# Designing a minibinder for a cyanobacterial plasmid stabilization system protein

Our target is a plasmid stabilization system protein from Cyanophyceae.

Target sequence: MTYKVLITPEAELDLEDAYNWYEQQIMGLGSEFIRVVDASFSAIQRNLFACPNIHQQVRKKLIRKFPYGLLYIIDDVRRYRVFGL

Starting binder: MSPDAFVDSVLRMSPSDAVPHFDAIARSPEKRRLFKEKARRIAAGGGPAARRAKRLLVLFARLTGENTGYPRNEPHVLVIMYPFSPSDLAEQQ

The two are predicted to dock like this:
Amino acid sequence: MTYKVLITPEAELDLEDAYNWYEQQIMGLGSEFIRVVDASFSAIQRNLFACPNIHQQVRKKLIRKFPYGLLYIIDDVRRYRVFGL
Amino acid sequence: MSPDAFVDSVLRMSPSDAVPHFDAIARSPEKRRLFKEKARRIAAGGGPAARRAKRLLVLFARLTGENTGYPRNEPHVLVIMYPFSPSDLAEQQ
């Protein structure tokens, strides 16, 4: 079963900012950044449990070559957990 | 450390560093209120700090179930991207 990856609006703005900045440094570098980010999303989607947990259900994947990280949550069950501890 | 100072320190952290503290914040009514108030204020301001605050609010809502105005019950994988400092990038290139 394939999960849909949802990217926050804030992350979309950060992607756009980074793309524009990298393109201003070296033509084509922004496009390379986007390709590496897309590859990271695909890798997460194909193997949700490959990256190590940093806390509870939160996992972290560092983007190759570029100084960005991804945090992701795989937790259909957690949407029904309420504080009660 | 006071609840106010603790919440301020968490709000200055990267998302990966902040997430482990969310349970302690959510369990305390005072810290929970302070976190939401302060993060929303920063989020209203704009720019990179506001985006960072919004990312923390999204993660907090998803992980704790708290109402922050951001989605809590998405049935899919939620991915948050966070950048290192742009000035660090410029210095290294």

Every structure and binding effect we discuss is computed rather than measured.

## Leu59Gln/Leu63Phe/Gln93Glu

In our first trial, Leu59Gln/Leu63Phe/Gln93Glu is predicted to compromise affinity. In the starting binder, Leu63 rests against target Val58 and Ile73, Leu59 grazes target Leu71 and Ile73, and Gln93 has no stable partner. Added polarity and bulk may disturb this greasy patch, but the variant cannot be placed reliably. The starting design remains our reference, the best so far.

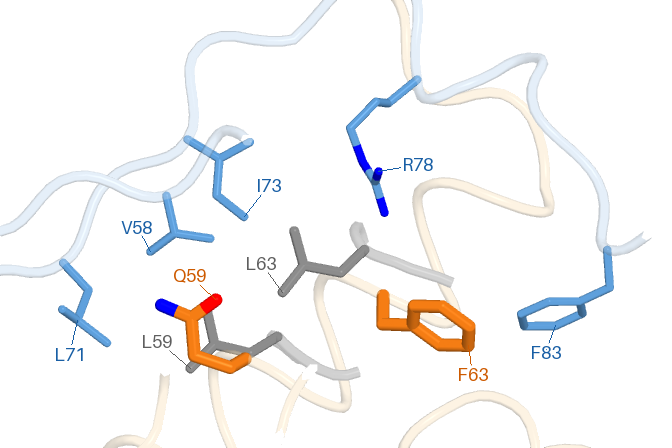
Leu63Phe and Leu59Gln, overlaid on the earlier pose near target Val58, Leu71 and Ile73, with old side chains gray, new ones orange and target residues blue. Only one of the repeated predictions is pictured each time, with dashes for its possible hydrogen bonds; the discussion ignores those that don't recur across predictions.

## Asn73Gly/Met81Leu/Phe84Leu

With Asn73Gly/Met81Leu/Phe84Leu, binding is expected to increase relative to the reference. On the binder's strand, Leu81 keeps methionine's contacts with target Asp14, Leu15, Tyr68 and Leu70, giving up Phe33 and Ile63. In the binder's loops, Leu84 keeps its backbone hydrogen bond to target Pro67 and adds packing on Tyr68, while Gly73 just brushes target Val77. We cannot apportion the credit, and all three carry forward.

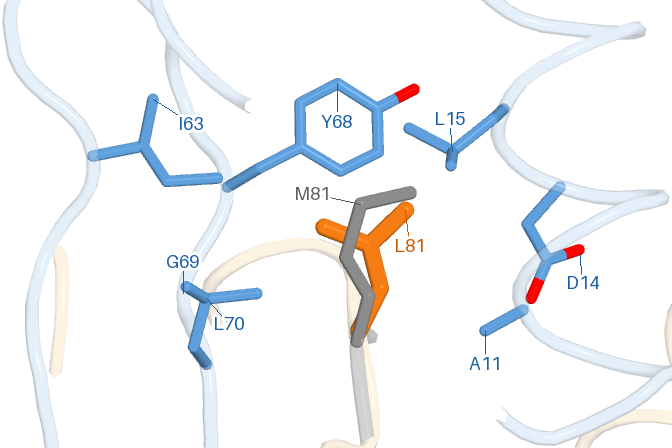
Met81Leu beside target Asp14, Leu15, Tyr68 and Leu70.

## Arg55Asp

The sequence containing Arg55Asp is predicted to bind far more tightly. This helical position trades a salt bridge with target Asp14 for a hydrogen bond to target Thr8, and binder Arg51 gains packing on that same Asp14. Perhaps the shorter side chain fits better. Yet it puts negative charge near target Glu10 and Asp14, so the contacts only partly explain the gain. This becomes our reference.

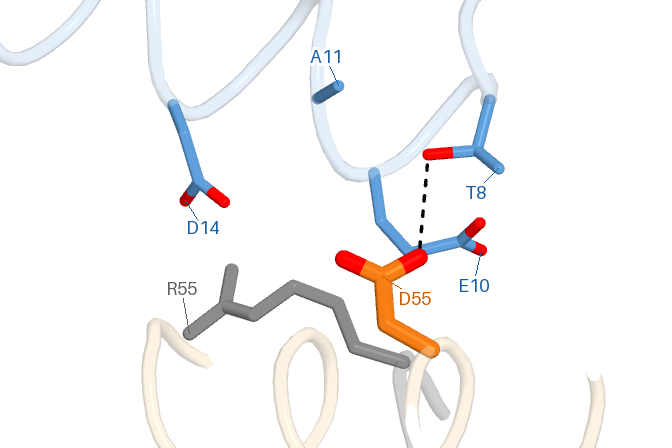
Arg55Asp with target Thr8, Glu10 and Asp14.

## Leu63Gln/Pro71Asn/Leu81Trp

Leu63Gln/Pro71Asn/Leu81Trp leaves the binder's modelled hold much looser. In the reference, binder Leu63 lies against target Gln56, Gln57 and Val58, and loop residue Pro71 against target Leu6. Tryptophan might overfill the space binder Leu81 occupies, but without a trustworthy pose, that is conjecture.

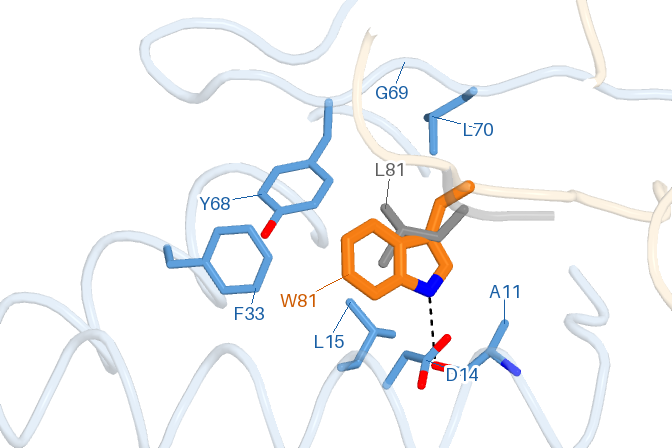
Leu81Trp among target Asp14, Leu15, Phe33, Tyr68 and Leu70.

## Pro71Lys/Leu78Arg/Val79Leu

In our computational screen, Pro71Lys/Leu78Arg/Val79Leu is predicted to weaken binding greatly. Binder positions 71 and 78 both lose target Leu6, and Arg78 leans on target Thr8 instead. Leu79 finds target Val5 and Phe41, but look at the backbone: binder positions 78 and 79 lose their hydrogen bonds to target Ile73, Leu6 and Thr8. Disrupted strand pairing is a plausible cause.

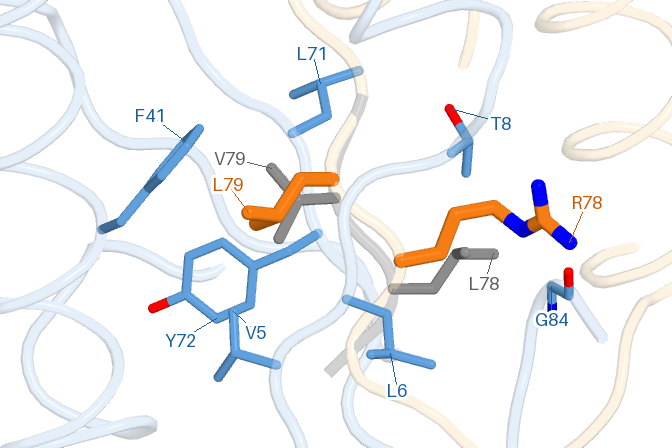
Val79Leu and Leu78Arg near target Val5, Leu6, Thr8, Phe41 and Tyr72.

## Leu78Ala

The Leu78Ala mutation is predicted to cut affinity sharply. Here we can isolate one strand position. Leucine packs against target Leu6, with a backbone hydrogen bond to target Ile73; alanine scarcely reaches either. Binder Asp55 also loses its bond to target Thr8. A sizeable hydrophobic side chain seems to help seat the strand.

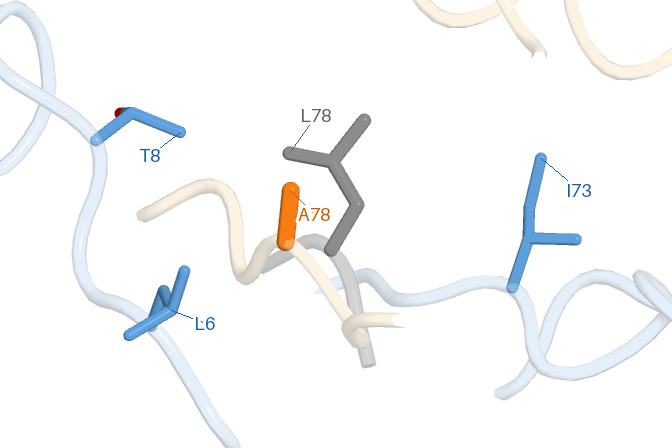
Leu78Ala with target Leu6, Thr8 and Ile73.

## Pro75Ala

With Pro75Ala, we expect binding to fall below the reference. Just before the binder's strand, proline sits against target Tyr3. Alanine meets target Leu6 instead, which binder His76 lets go, and the bond from binder Asp55 to target Thr8 disappears. Proline's rigid ring may help position the strand's entrance.

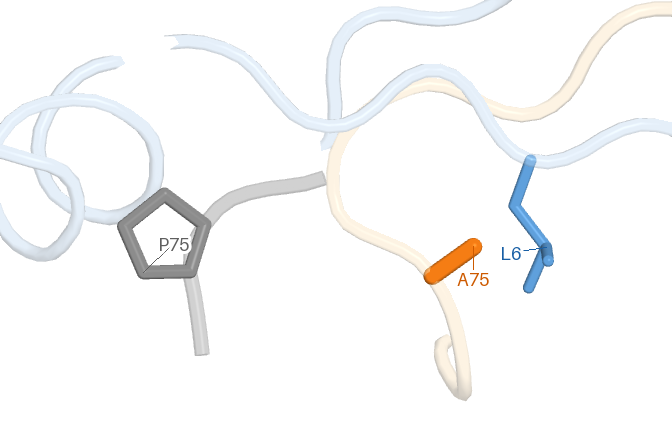
Pro75Ala near target Leu6, with the old binder overlaid on the new pose.

## Asp23Tyr

The sequence containing Asp23Tyr is predicted to bind more loosely. From the binder's second helix, aspartate hydrogen bonds to target His55 and Gln56, whereas tyrosine only skims them. A compact polar group appears to suit this spot better than an aromatic ring.

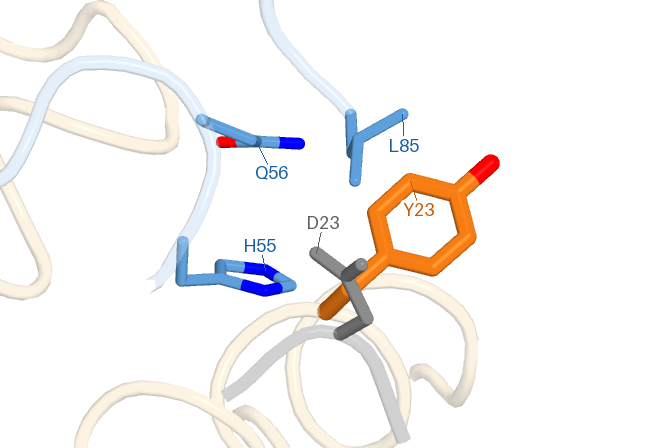
Asp23Tyr beside target His55 and Gln56.

## Pro75Ala/Tyr82Leu/Glu91Asn

Pro75Ala/Tyr82Leu/Glu91Asn leaves the predicted grip far looser. Binder Tyr82 covers target Gly69, Leu70 and Leu71, with a backbone hydrogen bond to Gly69; leucine merely grazes target Tyr68. In the binder's last helix, Asn91 forfeits glutamate's salt bridge to target Lys60, and in the loop, Ala75 hardly reaches target Tyr3. Pro75Ala alone cost less, suggesting that the other mutations add to the damage.

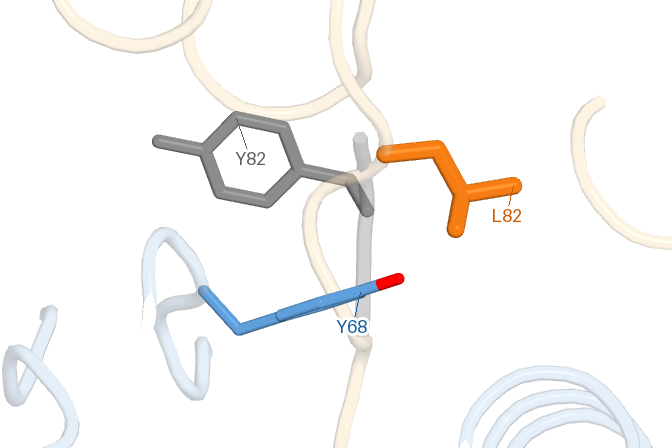
Tyr82Leu near target Tyr68, with the old binder superposed on the new pose.

## Leu59Asp/Leu63Tyr/Pro75Asp

Our calculations have Leu59Asp/Leu63Tyr/Pro75Asp weakening binding substantially. In the reference, these binder positions contact target Ile73, the stretch from Gln56 to Val58, and Tyr3, respectively. Charged aspartates are unlikely substitutes for nonpolar packing, but no dependable pose emerges to test that idea.

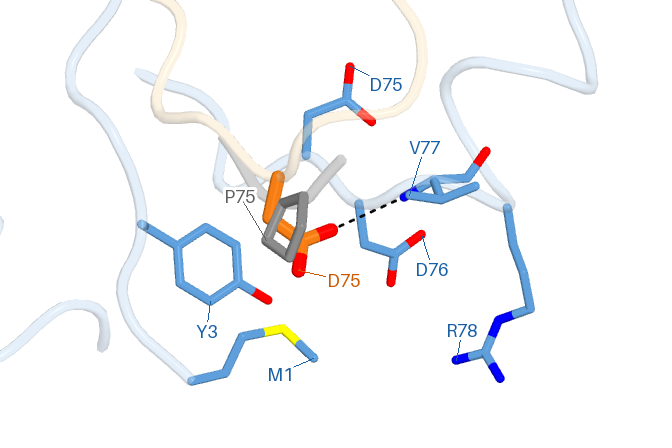
Pro75Asp near target Met1, Tyr3, Asp75 and Asp76.

## Tyr82Asp

The Tyr82Asp mutation severely compromises computed affinity. Aspartate keeps the backbone bond to target Gly69 and even gains a salt bridge to target Lys60. However, it loses packing on target Gly69 and Leu70, while binder Val79 loses target Ile7 and Tyr72. Apparently, a charge pair cannot replace the ring's broad surface.

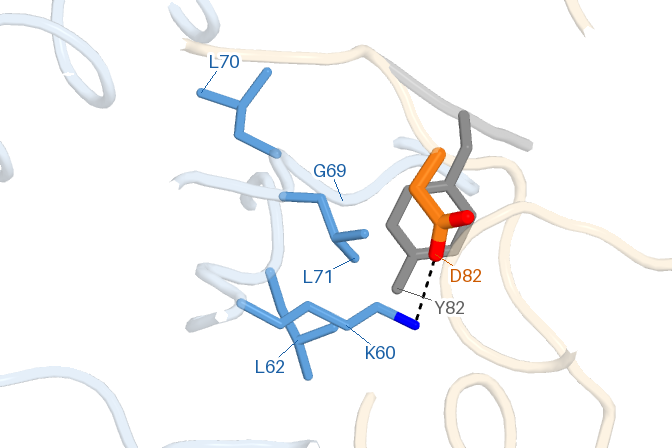
Tyr82Asp with target Lys60, Gly69, Leu70 and Leu71.

## Leu78Glu/Ile80Val/Leu89His

For Leu78Glu/Ile80Val/Leu89His, binding is expected to drop well below the reference. Both strand positions keep their backbone bonds, to target Ile73 and Leu71, but Glu78 no longer packs against target Leu6. Binder position 89 loses only a glancing contact with target Pro67. The result echoes Leu78Ala, though we cannot separate the three effects.

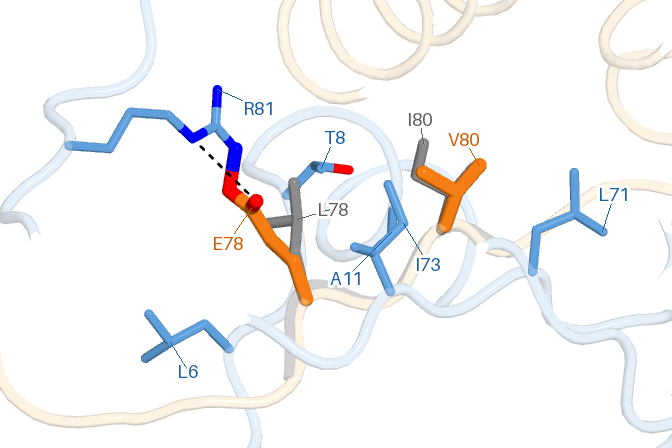
Leu78Glu and Ile80Val near target Leu6, Thr8, Leu71 and Ile73.

## Val19Ala/Leu81Gln/Tyr82Phe

The sequence containing Val19Ala/Leu81Gln/Tyr82Phe is predicted to bind much more loosely. It shrinks a helical valine resting on target Ile54, His55 and Val58, puts a polar group where leucine meets target Leu15 and Leu70, and removes the hydroxyl of binder Tyr82. The pose is too uncertain to show which matters.

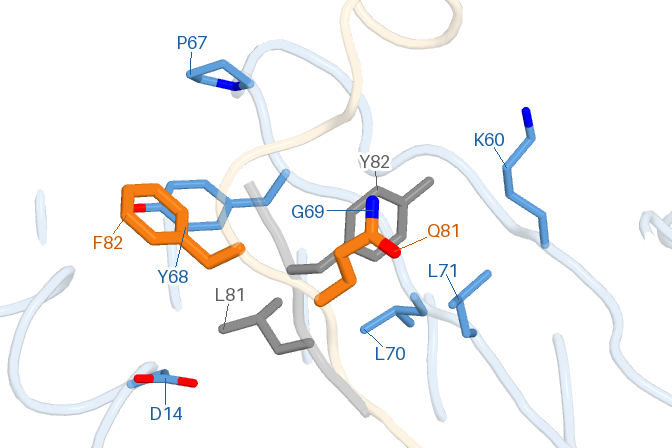
Tyr82Phe and Leu81Gln, overlaid on the earlier pose near target Asp14, Lys60, Tyr68 and Leu70.

## Ala5Glu/Pro20Leu/Gln92Arg

Ala5Glu/Pro20Leu/Gln92Arg leaves the modelled hold tighter than the reference's. In the binder's last helix, Arg92 keeps glutamine's hydrogen bonds to the backbone of target Ile63 and Phe66, and adds packing against target Leu62. Binder position 5 still has no steady partner, and position 20 still only brushes target Ile54 and His55. Elsewhere, binder Arg52 gains a salt bridge to target Asp14. The added contacts may explain the gain, though no mutation is isolated. We carry all three into the reference.

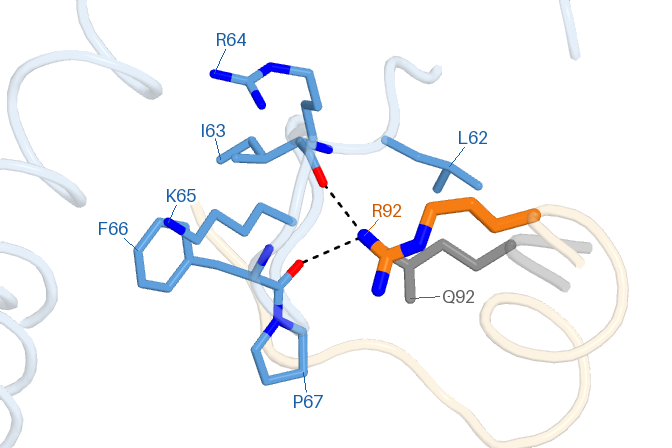
Gln92Arg with target Leu62, Ile63 and Phe66.

## Leu78Val/Asp88Ala/Arg92Gln

In the screen, Leu78Val/Asp88Ala/Arg92Gln is predicted to weaken binding considerably. Binder Val78 keeps its backbone bond but loses target Leu6. Ala88 cannot form aspartate's salt bridge to target Lys60, and binder Glu91 loses its bridge too. Binder Gln92 moves over to target Ala18, Trp21 and Tyr68, suggesting that the last helix has shifted.

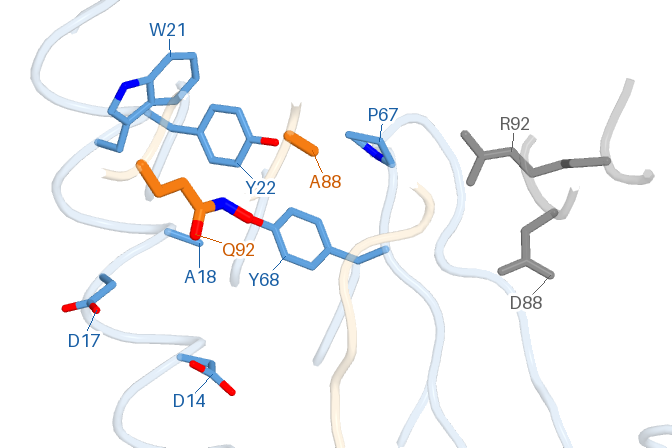
Arg92Gln and Asp88Ala near target Ala18, Trp21, Pro67 and Tyr68, with the old binder overlaid on the new pose.

## Val19Ile/Val77Ile/Ile80Met

The Val19Ile/Val77Ile/Ile80Met mutations are predicted to lower affinity. Binder Ile19 adds target Ile54, strand residue Ile77 adds target Val5, Gln45 and Leu48, and Met80 retains target Leu71. Meanwhile, binder Leu59 loses target Leu71 and binder Leu81 loses target Leu70. The extra bulk may displace neighbors, but the contacts give no clear explanation.

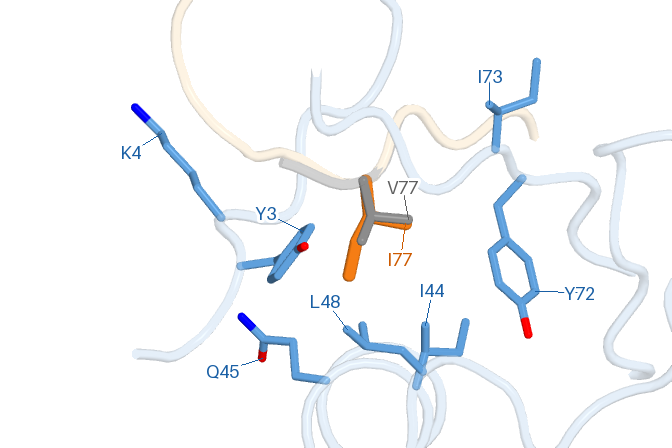
Val77Ile among target Tyr3, Ile44, Gln45, Leu48 and Tyr72.

## What this target wants

Our best design carries Ala5Glu/Pro20Leu/Arg55Asp/Asn73Gly/Met81Leu/Phe84Leu/Gln92Arg. It is predicted to bind far better than the start, with a confidently modelled interface.

Final binder: MSPDEFVDSVLRMSPSDAVLHFDAIARSPEKRRLFKEKARRIAAGGGPAARRAKDLLVLFARLTGENTGYPRGEPHVLVILYPLSPSDLAERQ

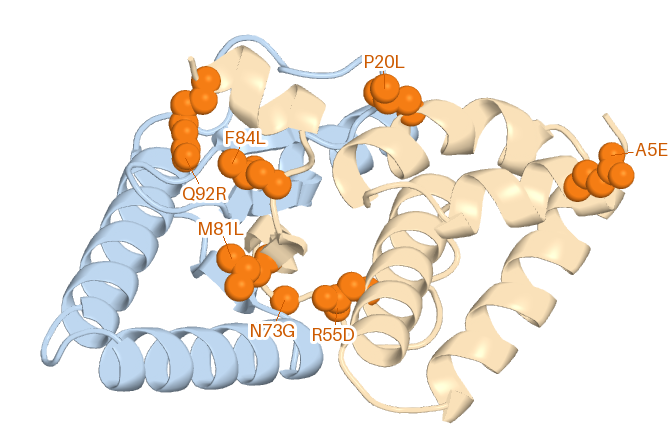
The final complex, with the target pale blue, the binder pale orange and side chains that differ from the start as orange spheres.

The predictions favor a binder strand, His76 to Tyr82, paired through its backbone with the target's Lys4 to Thr8 on one side and Gly69 to Asp75 on the other. Single mutations support rigid Pro75 at its entrance, hydrophobic Leu78 against target Leu6, and the ring of Tyr82 over target Gly69 to Leu71. Evidence for the binder's medium-sized nonpolar residues at 59, 63, 77, 79, 80 and 81 comes only from combined mutations.

Around that strand, the predictions favor short polar side chains: binder Asp23 by target Gln56, and binder Asp55 by target Thr8. With less direct support, they favor binder Asp88 and Glu91 pairing with target Lys60, and binder Arg92 reaching the backbone of target Ile63 and Phe66. They argue against shrinking or charging the strand's packing residues, and against assuming that another salt bridge or a bigger side chain will improve the fit.